The binder covered a mostly helical surface on a universal stress protein from Desulfobulbales. Nonpolar side chains, including methionines, valines and a tyrosine, lay there among polar and charged ones, and adjoining loops offered backbone groups for hydrogen bonding. The binder itself was a helical minibinder of 63 residues.

Target sequence: MLPEFKTILYATDLGKHTRPVFRTAISLARRYEADITMLHVVEPMSSAAQAIVETYLTDVDAKKIFQDNMRLVLKTMKSRLEKFCQEEEQSRDRQDIRVKELLVISGRPSEEIIKAAQKHQADLIVMGKSTRRIFGTDIVGSTARRVPRYATIPVIIVPNN

Starting binder sequence: NPIDLDDPEDQEKLIDIFAKRFEESDNTPLIHIYLLIIRAVKEGDKEDTKALMKYEKKVLAQQ

Co-folded model of the target and the binder:
């Protein structure tokens, strides 16, 4: 029996090139009549960055400031994901896009993508490459290296061109 | 003209600048810093606003 892809997890950093990655997920979802779950993971500030920011703050309750700030980041990124989804639905020929769920969560991107795929019973992960240029050589981003390594389902890495 | 943190028009200008940088940024420390700056501006926290803007420049210089 050939595999069926009925639930596609689309993971996005909401960067400049997220549209081509999403359109690959749409193309696959249309062919397989699959639902799309959209995911954005917000990485918290590192402990080192938090410690540095704390030296600048005059308020003694830095923990609450960071908690409130994370809450606002999550809310803002959820709104951006919703707006992006709406724009893609309207900019196309009103194709039947079956986005079932929009998720914005905090954590380490590669770990949360894998957990979300299991929790939402995804059959396929679609995500971007997120490359960096170092000494004239393109380096694949850490999330794009780690998700295929540890995922238990197929992963499609779409170039960010 | 220098930015006047007591001037409501300059406050809105700062909020617009950092909101745009937040929307365009994929750098994890910067997205949090941008929203912290916006919070400080909205609360009238001039010392925090100045300090956080200085830290944002430091982070940018390290890239």
């Amino acid at each position: 029996m050939l595999p069926e892809f009925k639930t596609i997890l689309y993971a996005t950093d909401l960067g400049k090139h997220t549209r081509p990655v999403f359109r690959t997920a749409i193309s696959l979802a249309r062919r397989y009549e699959a639902d799309i779950t959209m995911l954005h993971v917000v990485e918290p500030m590192s402990s080192a960055a938090q410690a540095i920011v704390e030296t600048y703050l005059t308020d003694v309750d830095a923990k609450k400031i960071f908690q409130d700030n994370m809450r606002l980041v999550l809310k803002t990124m959820k709104s951006r994901l919703e707006k992006f989804c709406q724009e893609e639905e309207q900019s196309r020929d009103r194709q039947d896009i079956r986005v079932k769920e929009l998720l914005v969560i905090s954590g380490r991107p590669s770990e949360e993508i894998i957990k979300a795929a299991q929790k939402h019973q995804a059959d396929l992960i679609v995500m971007g490459k997120s490359t960096r240029r170092i000494f004239g050589t393109d380096i694949v981003g850490s999330t794009a290296r780690r998700v295929p390594r540890y995922a238990t389902i197929p992963v499609i890495i779409v170039p960010n061109n | 003209n220098p930015i006047d943190l007591d001037d409501p028009e300059d406050q809105e200008k700062l909020i617009d600048i950092f909101a745009k940088r937040f929307e365009e940024s994929d750098n994890t420390p910067l997205i949090h810093i941008y929203l912290l700056i916006i919070r400080a501006v909205k609360e009238g926290d001039k010392e925090d606003t100045k300090a956080l803007m200085k830290y944002e420049k430091k982070v940018l210089a390290q890239q």

All structures and binding effects described here were computed, not measured in a laboratory. Each round made one substitution in the parent sequence, meaning the best design up to that point, and only a substitution that improved on it was carried forward.

Round 1 tried R39W in the binder's second helix, and the model reported impaired binding. The arginine had rested against target I65, whereas the tryptophan variant could not be placed reliably. Arginine offers a flexible hydrocarbon stem with a charged tip, and a broad, rigid ring may have been a poor replacement for it.

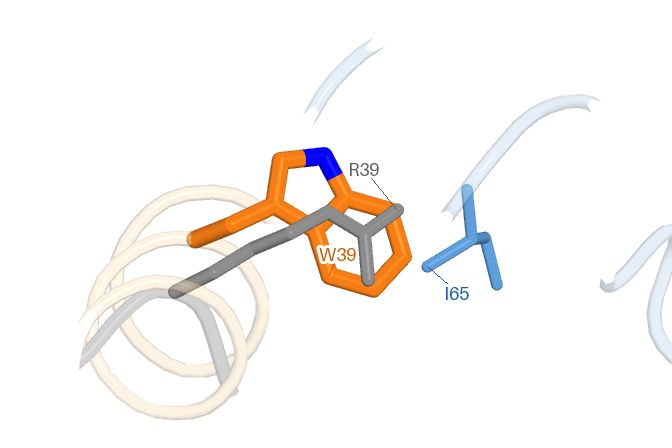
R39W near target I65, with the old side chain in gray, the new one in orange and the target in blue. In every panel, a dashed line is a polar contact in that particular model; a bond that most other predictions lack is treated as absent in the text.

Round 2 put R39L at the same position, and it was predicted to be unfavorable for binding. Leucine could in principle have met target I65 as the arginine had, but no dependable complex emerged. Nonpolar character alone was apparently insufficient here.

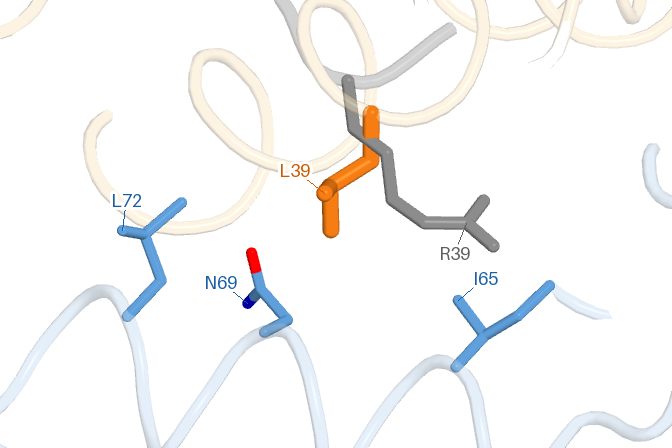
R39L with target I65, N69 and L72.

When the binder carried L35Y, in round 3, its predicted affinity fell. This second-helix leucine had lain against target L72 and V73, a natural match among aliphatic side chains. The variant's binding geometry was uncertain, but tyrosine may have been too large or too polar for that patch.

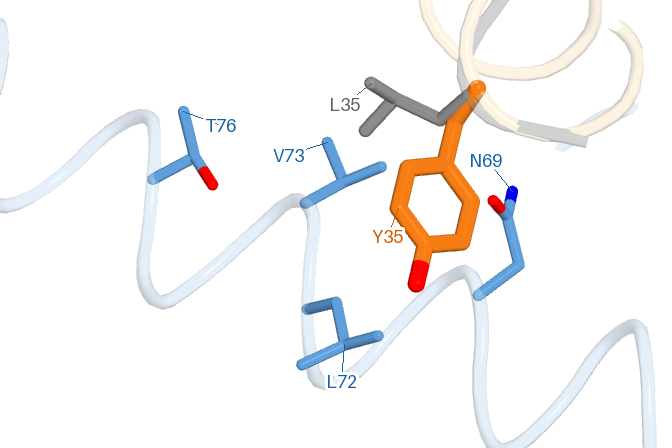
L35Y with target N69, L72, V73 and T76.

For modelled binding, L36Y in round 4 was harmful. The leucine, next along the same helix, had touched target N69. Although tyrosine can hydrogen-bond to asparagine, the model found no convincing arrangement for the variant, perhaps because the ring lacked room.

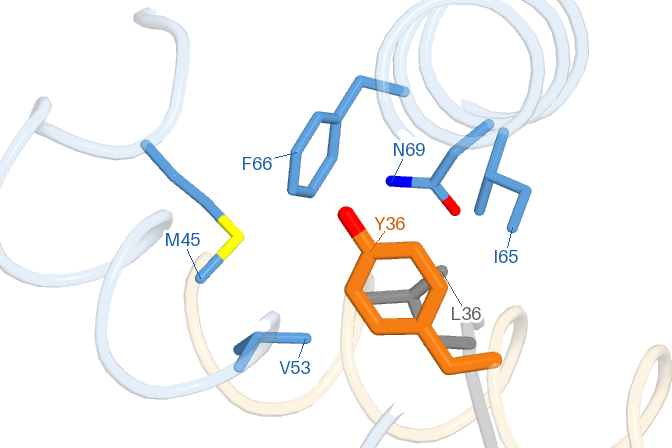
L36Y among target M45, V53, I65, F66 and N69.

In round 5, F22D in the first helix left the binder's computed hold about as it was in the parent sequence. Phenylalanine had leaned on target T76 and M77, while aspartate formed a salt bridge with target R80 instead. The charge pair seemed roughly to repay the lost packing, and without a clear gain, F22 stayed.

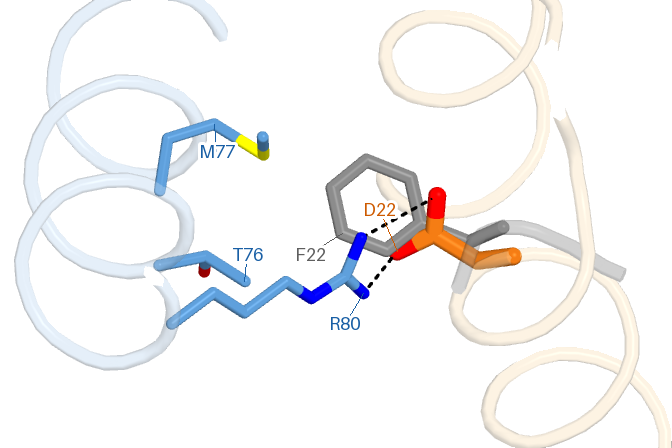
F22D with target T76, M77 and R80.

With R39I present in round 6, the hold was predicted to loosen. The arginine's contact with target I65 again gave way to an uncertain complex. Three hydrophobic replacements of different shapes had now fared worse, suggesting that the arginine's charge or reach mattered.

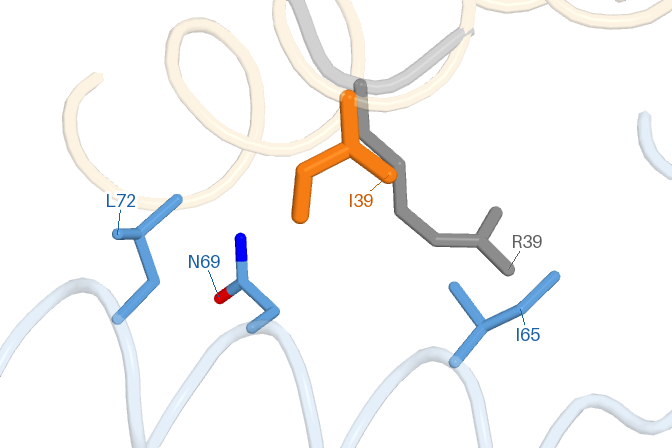
R39I with target I65, N69 and L72.

The model's verdict on E23V, in round 7, was impaired binding. This first-helix glutamate had hydrogen-bonded through its backbone to target R80, and the valine variant had no trustworthy placement. A backbone bond needs no particular side chain, so that contact alone did not explain the loss.

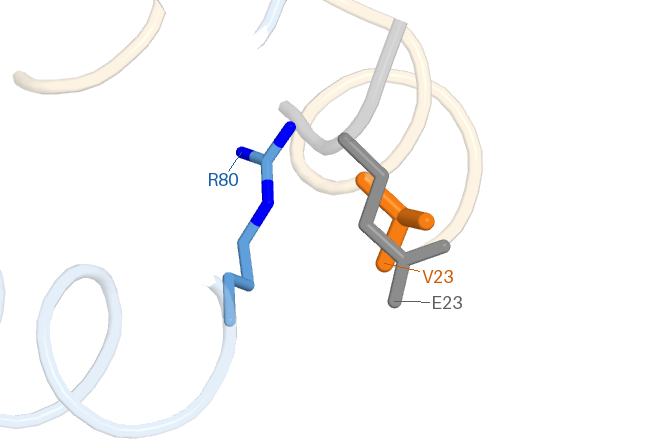
E23V beside target R80.

E23K, in round 8, was also computed to be unfavorable. The resulting structure was too doubtful to show whether the bond to target R80 survived. Both valine and lysine removed a negative charge near that arginine, so lost electrostatic attraction was one plausible reading of the pair.

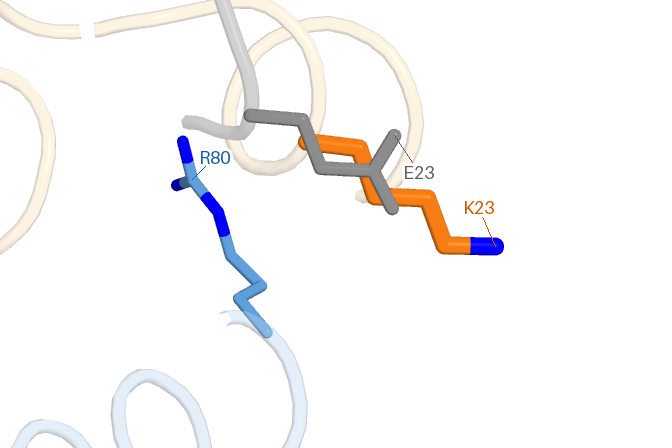
E23K beside target R80.

Round 9 moved to the third helix with L52F, and the binder's expected affinity dropped. Leucine had met target L57, while the phenylalanine variant settled into no clear binding mode. A larger, flat side chain may have fitted poorly where two leucines had packed together.

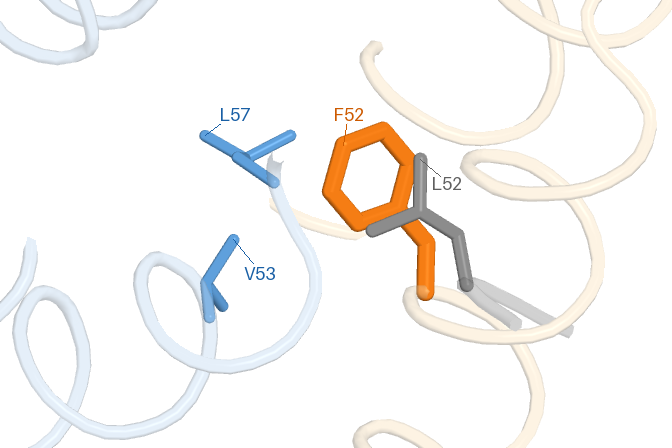
L52F with target V53 and L57.

In round 10, Y55E was detrimental to predicted binding. The third-helix tyrosine had spread across target I52, V53 and Y56, and the variant could not be positioned with any certainty. Glutamate presumably covered this nonpolar patch poorly, and its charge would be costly to shield from water.

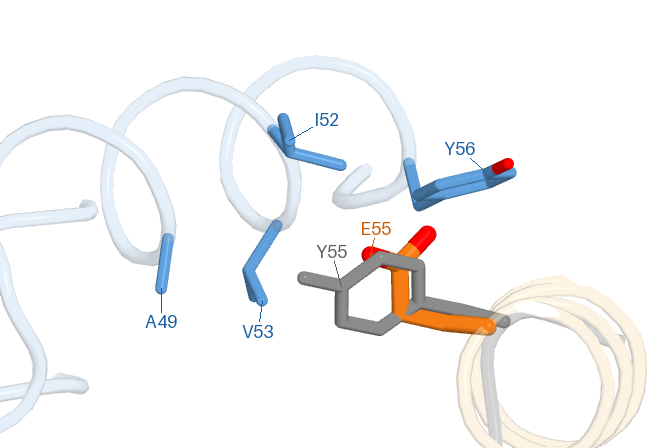
Y55E laid onto the earlier design's pose, with target A49, I52, V53 and Y56.

H32R, in round 11, left the modelled hold looser than that of the parent sequence. From the second helix, histidine had nestled among target P44, M45, M70 and V73. It had also hydrogen-bonded to the backbone of target E43 and, through its own backbone, to target N69. Arginine yielded no reliable complex, probably because a long, charged chain could not reproduce the compact ring's combination of packing and hydrogen bonding.

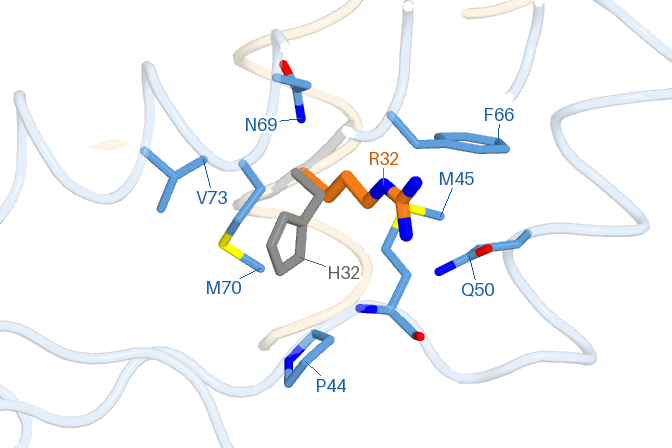
H32R laid onto the earlier design's pose, with target residues including P44, M45, N69, M70 and V73.

Once D48L was present in the third helix, in round 12, the predicted hold tightened greatly. Aspartate had touched target L57 and hydrogen-bonded to both the side chain and the backbone of target T58. Leucine instead lay against target I52 and Y56, and the binder shifted on the surface.

With that shift, the backbone of binder F22 bonded to target R80, and binder H32 reached target N69 with its side chain in place of its backbone. Binder L35 exchanged target V73 for N69, and binder Y55 lost touch with target V53. Burying a leucine likely paid better than holding a carboxylate near nonpolar groups, although the rearrangement may have contributed too. Giving up hydrogen bonds can therefore be a good trade. D48L entered the parent sequence.

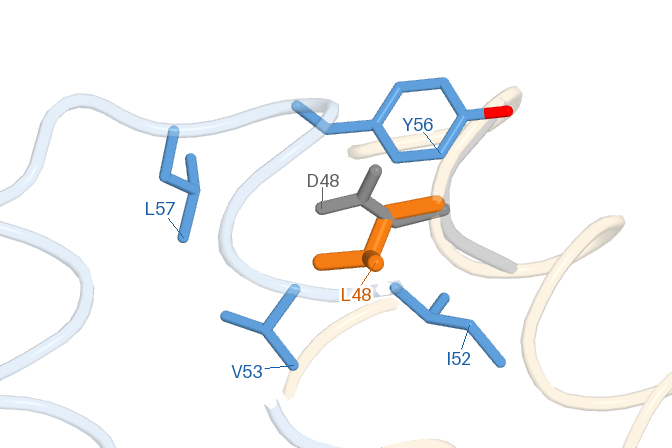
D48L with the old binder laid onto the new pose, showing target I52, V53, Y56 and L57.

For F22I, in round 13, the model returned improved binding. Isoleucine kept the backbone hydrogen bond to target R80 but gave up the phenylalanine's contact with target T76. Elsewhere, binder T28 met target M77, and binder H32 regained its backbone bond to target N69. Since position 22 gained no contact, the benefit may have come indirectly, from how the helices settled. The earlier aspartate had been tested without D48L, so the two replacements were not strictly comparable. F22I was carried forward.

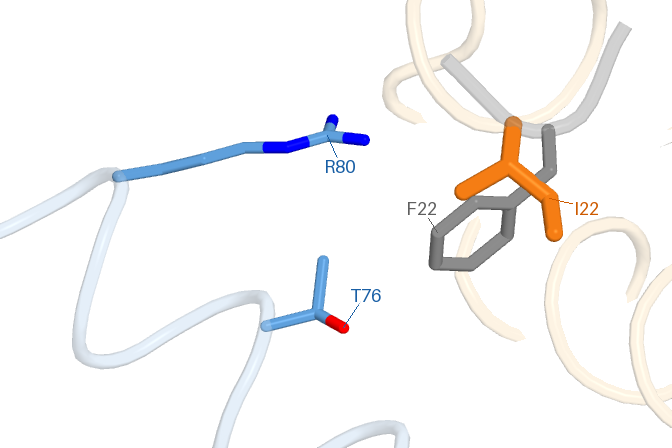
F22I with target T76 and R80.

P29E, near the start of the second helix, was predicted in round 14 to be favorable for binding. Proline had rested on target E43. Glutamate lay against target S46 and hydrogen-bonded to both its side chain and its backbone, while binder T28 lost its contact with target M77. A carboxylate can accept bonds from a hydroxyl and a backbone amide, which plausibly suited this target loop. P29E joined D48L and F22I in the parent sequence.

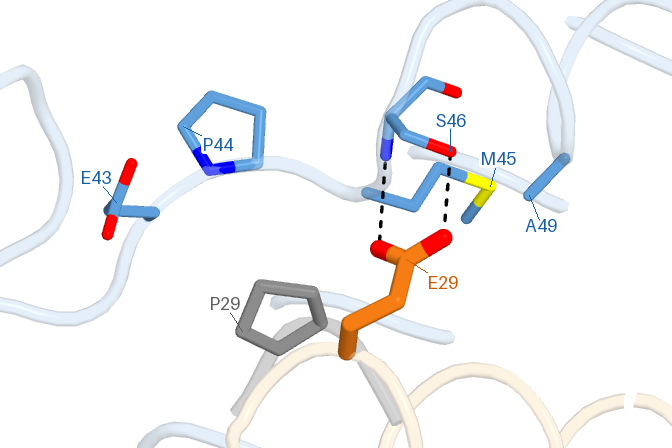
P29E with target E43, P44, M45, S46 and A49.

When the binder took on L52Y in round 15, its computed affinity declined. The leucine, by now against target I52, gave way to a ring touching target V53 and Y56, and binder L48 gained contact with target L57. However, binder E29 lost its packing against target S46, and binder H32 lost hydrogen bonds to target N69 and the backbone of target M45. As with phenylalanine, an aromatic ring seemed too bulky here, with local gains offset by losses across the interface. L52 was retained.

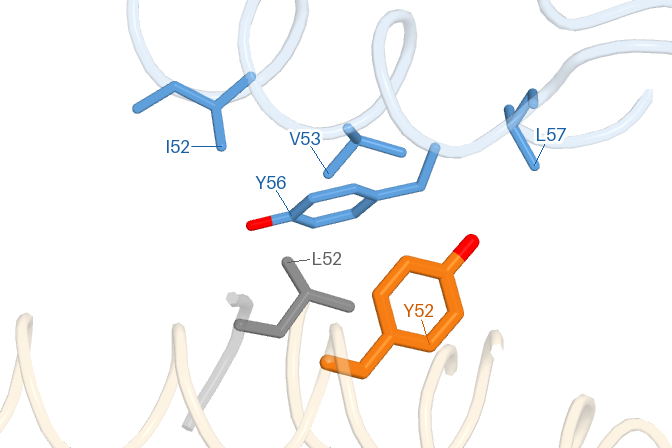
L52Y with target I52, V53, Y56 and L57.

For predicted binding, D26Y in round 16 was of little consequence. In the loop between the binder's first two helices, aspartate had touched target G15, and tyrosine reached target K16 as well. Binder L48 picked up target L57, but binder R39 lost a salt bridge with target D68. The gains and the loss appeared to cancel, and the parent sequence was kept.

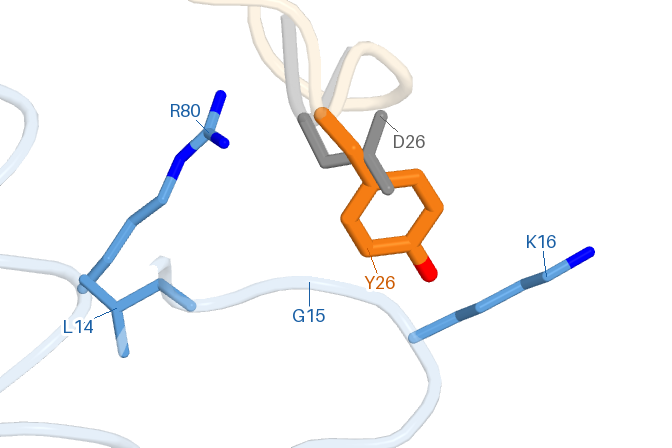
D26Y with target L14, G15, K16 and R80.

The best design overall was F22I+P29E+D48L. It had a confidently modelled interface and was predicted to bind far better than the starting sequence.

Final binder sequence: NPIDLDDPEDQEKLIDIFAKRIEESDNTELIHIYLLIIRAVKEGDKELTKALMKYEKKVLAQQ

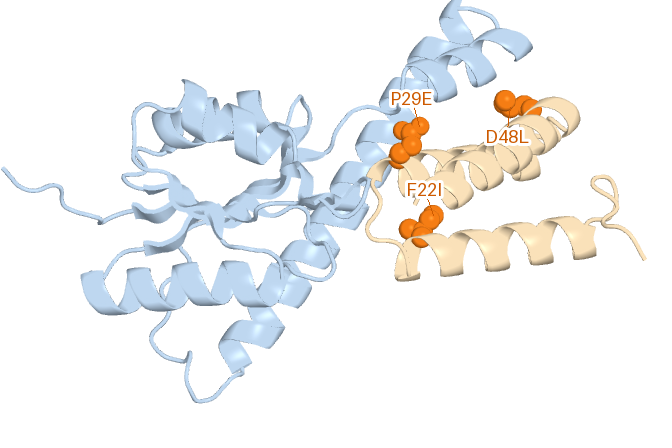
The whole final complex, with the target in pale blue, the binder in pale orange and the side chains of F22I+P29E+D48L as orange spheres.

The predictions favored a binder whose second helix placed a compact histidine at position 32, packed among target P44, M45, M70 and V73 and hydrogen-bonded to the target's loop backbone and N69. Beside it, they favored leucine at 35 for target L72 and V73, and at 36 for target M45, V53 and N69. Arginine at 39 supplied both packing against target I65 and a charge for target D68, and glutamate at 29 supplied hydrogen bonds to target S46.

On the third helix, the preference was for nonpolar coverage of the target patch around I52 and Y56, with leucines at binder positions 48 and 52 and tyrosine at 55. On the first helix, it was for isoleucine at 22, whose backbone bonded to target R80, and glutamate at 23, although the latter made no direct contact in the final model. The predictions argued against aromatic rings at binder positions 35, 36 and 52, hydrophobic replacements at 39, arginine at 32, valine or lysine at 23, and acidic side chains at 48 and 55.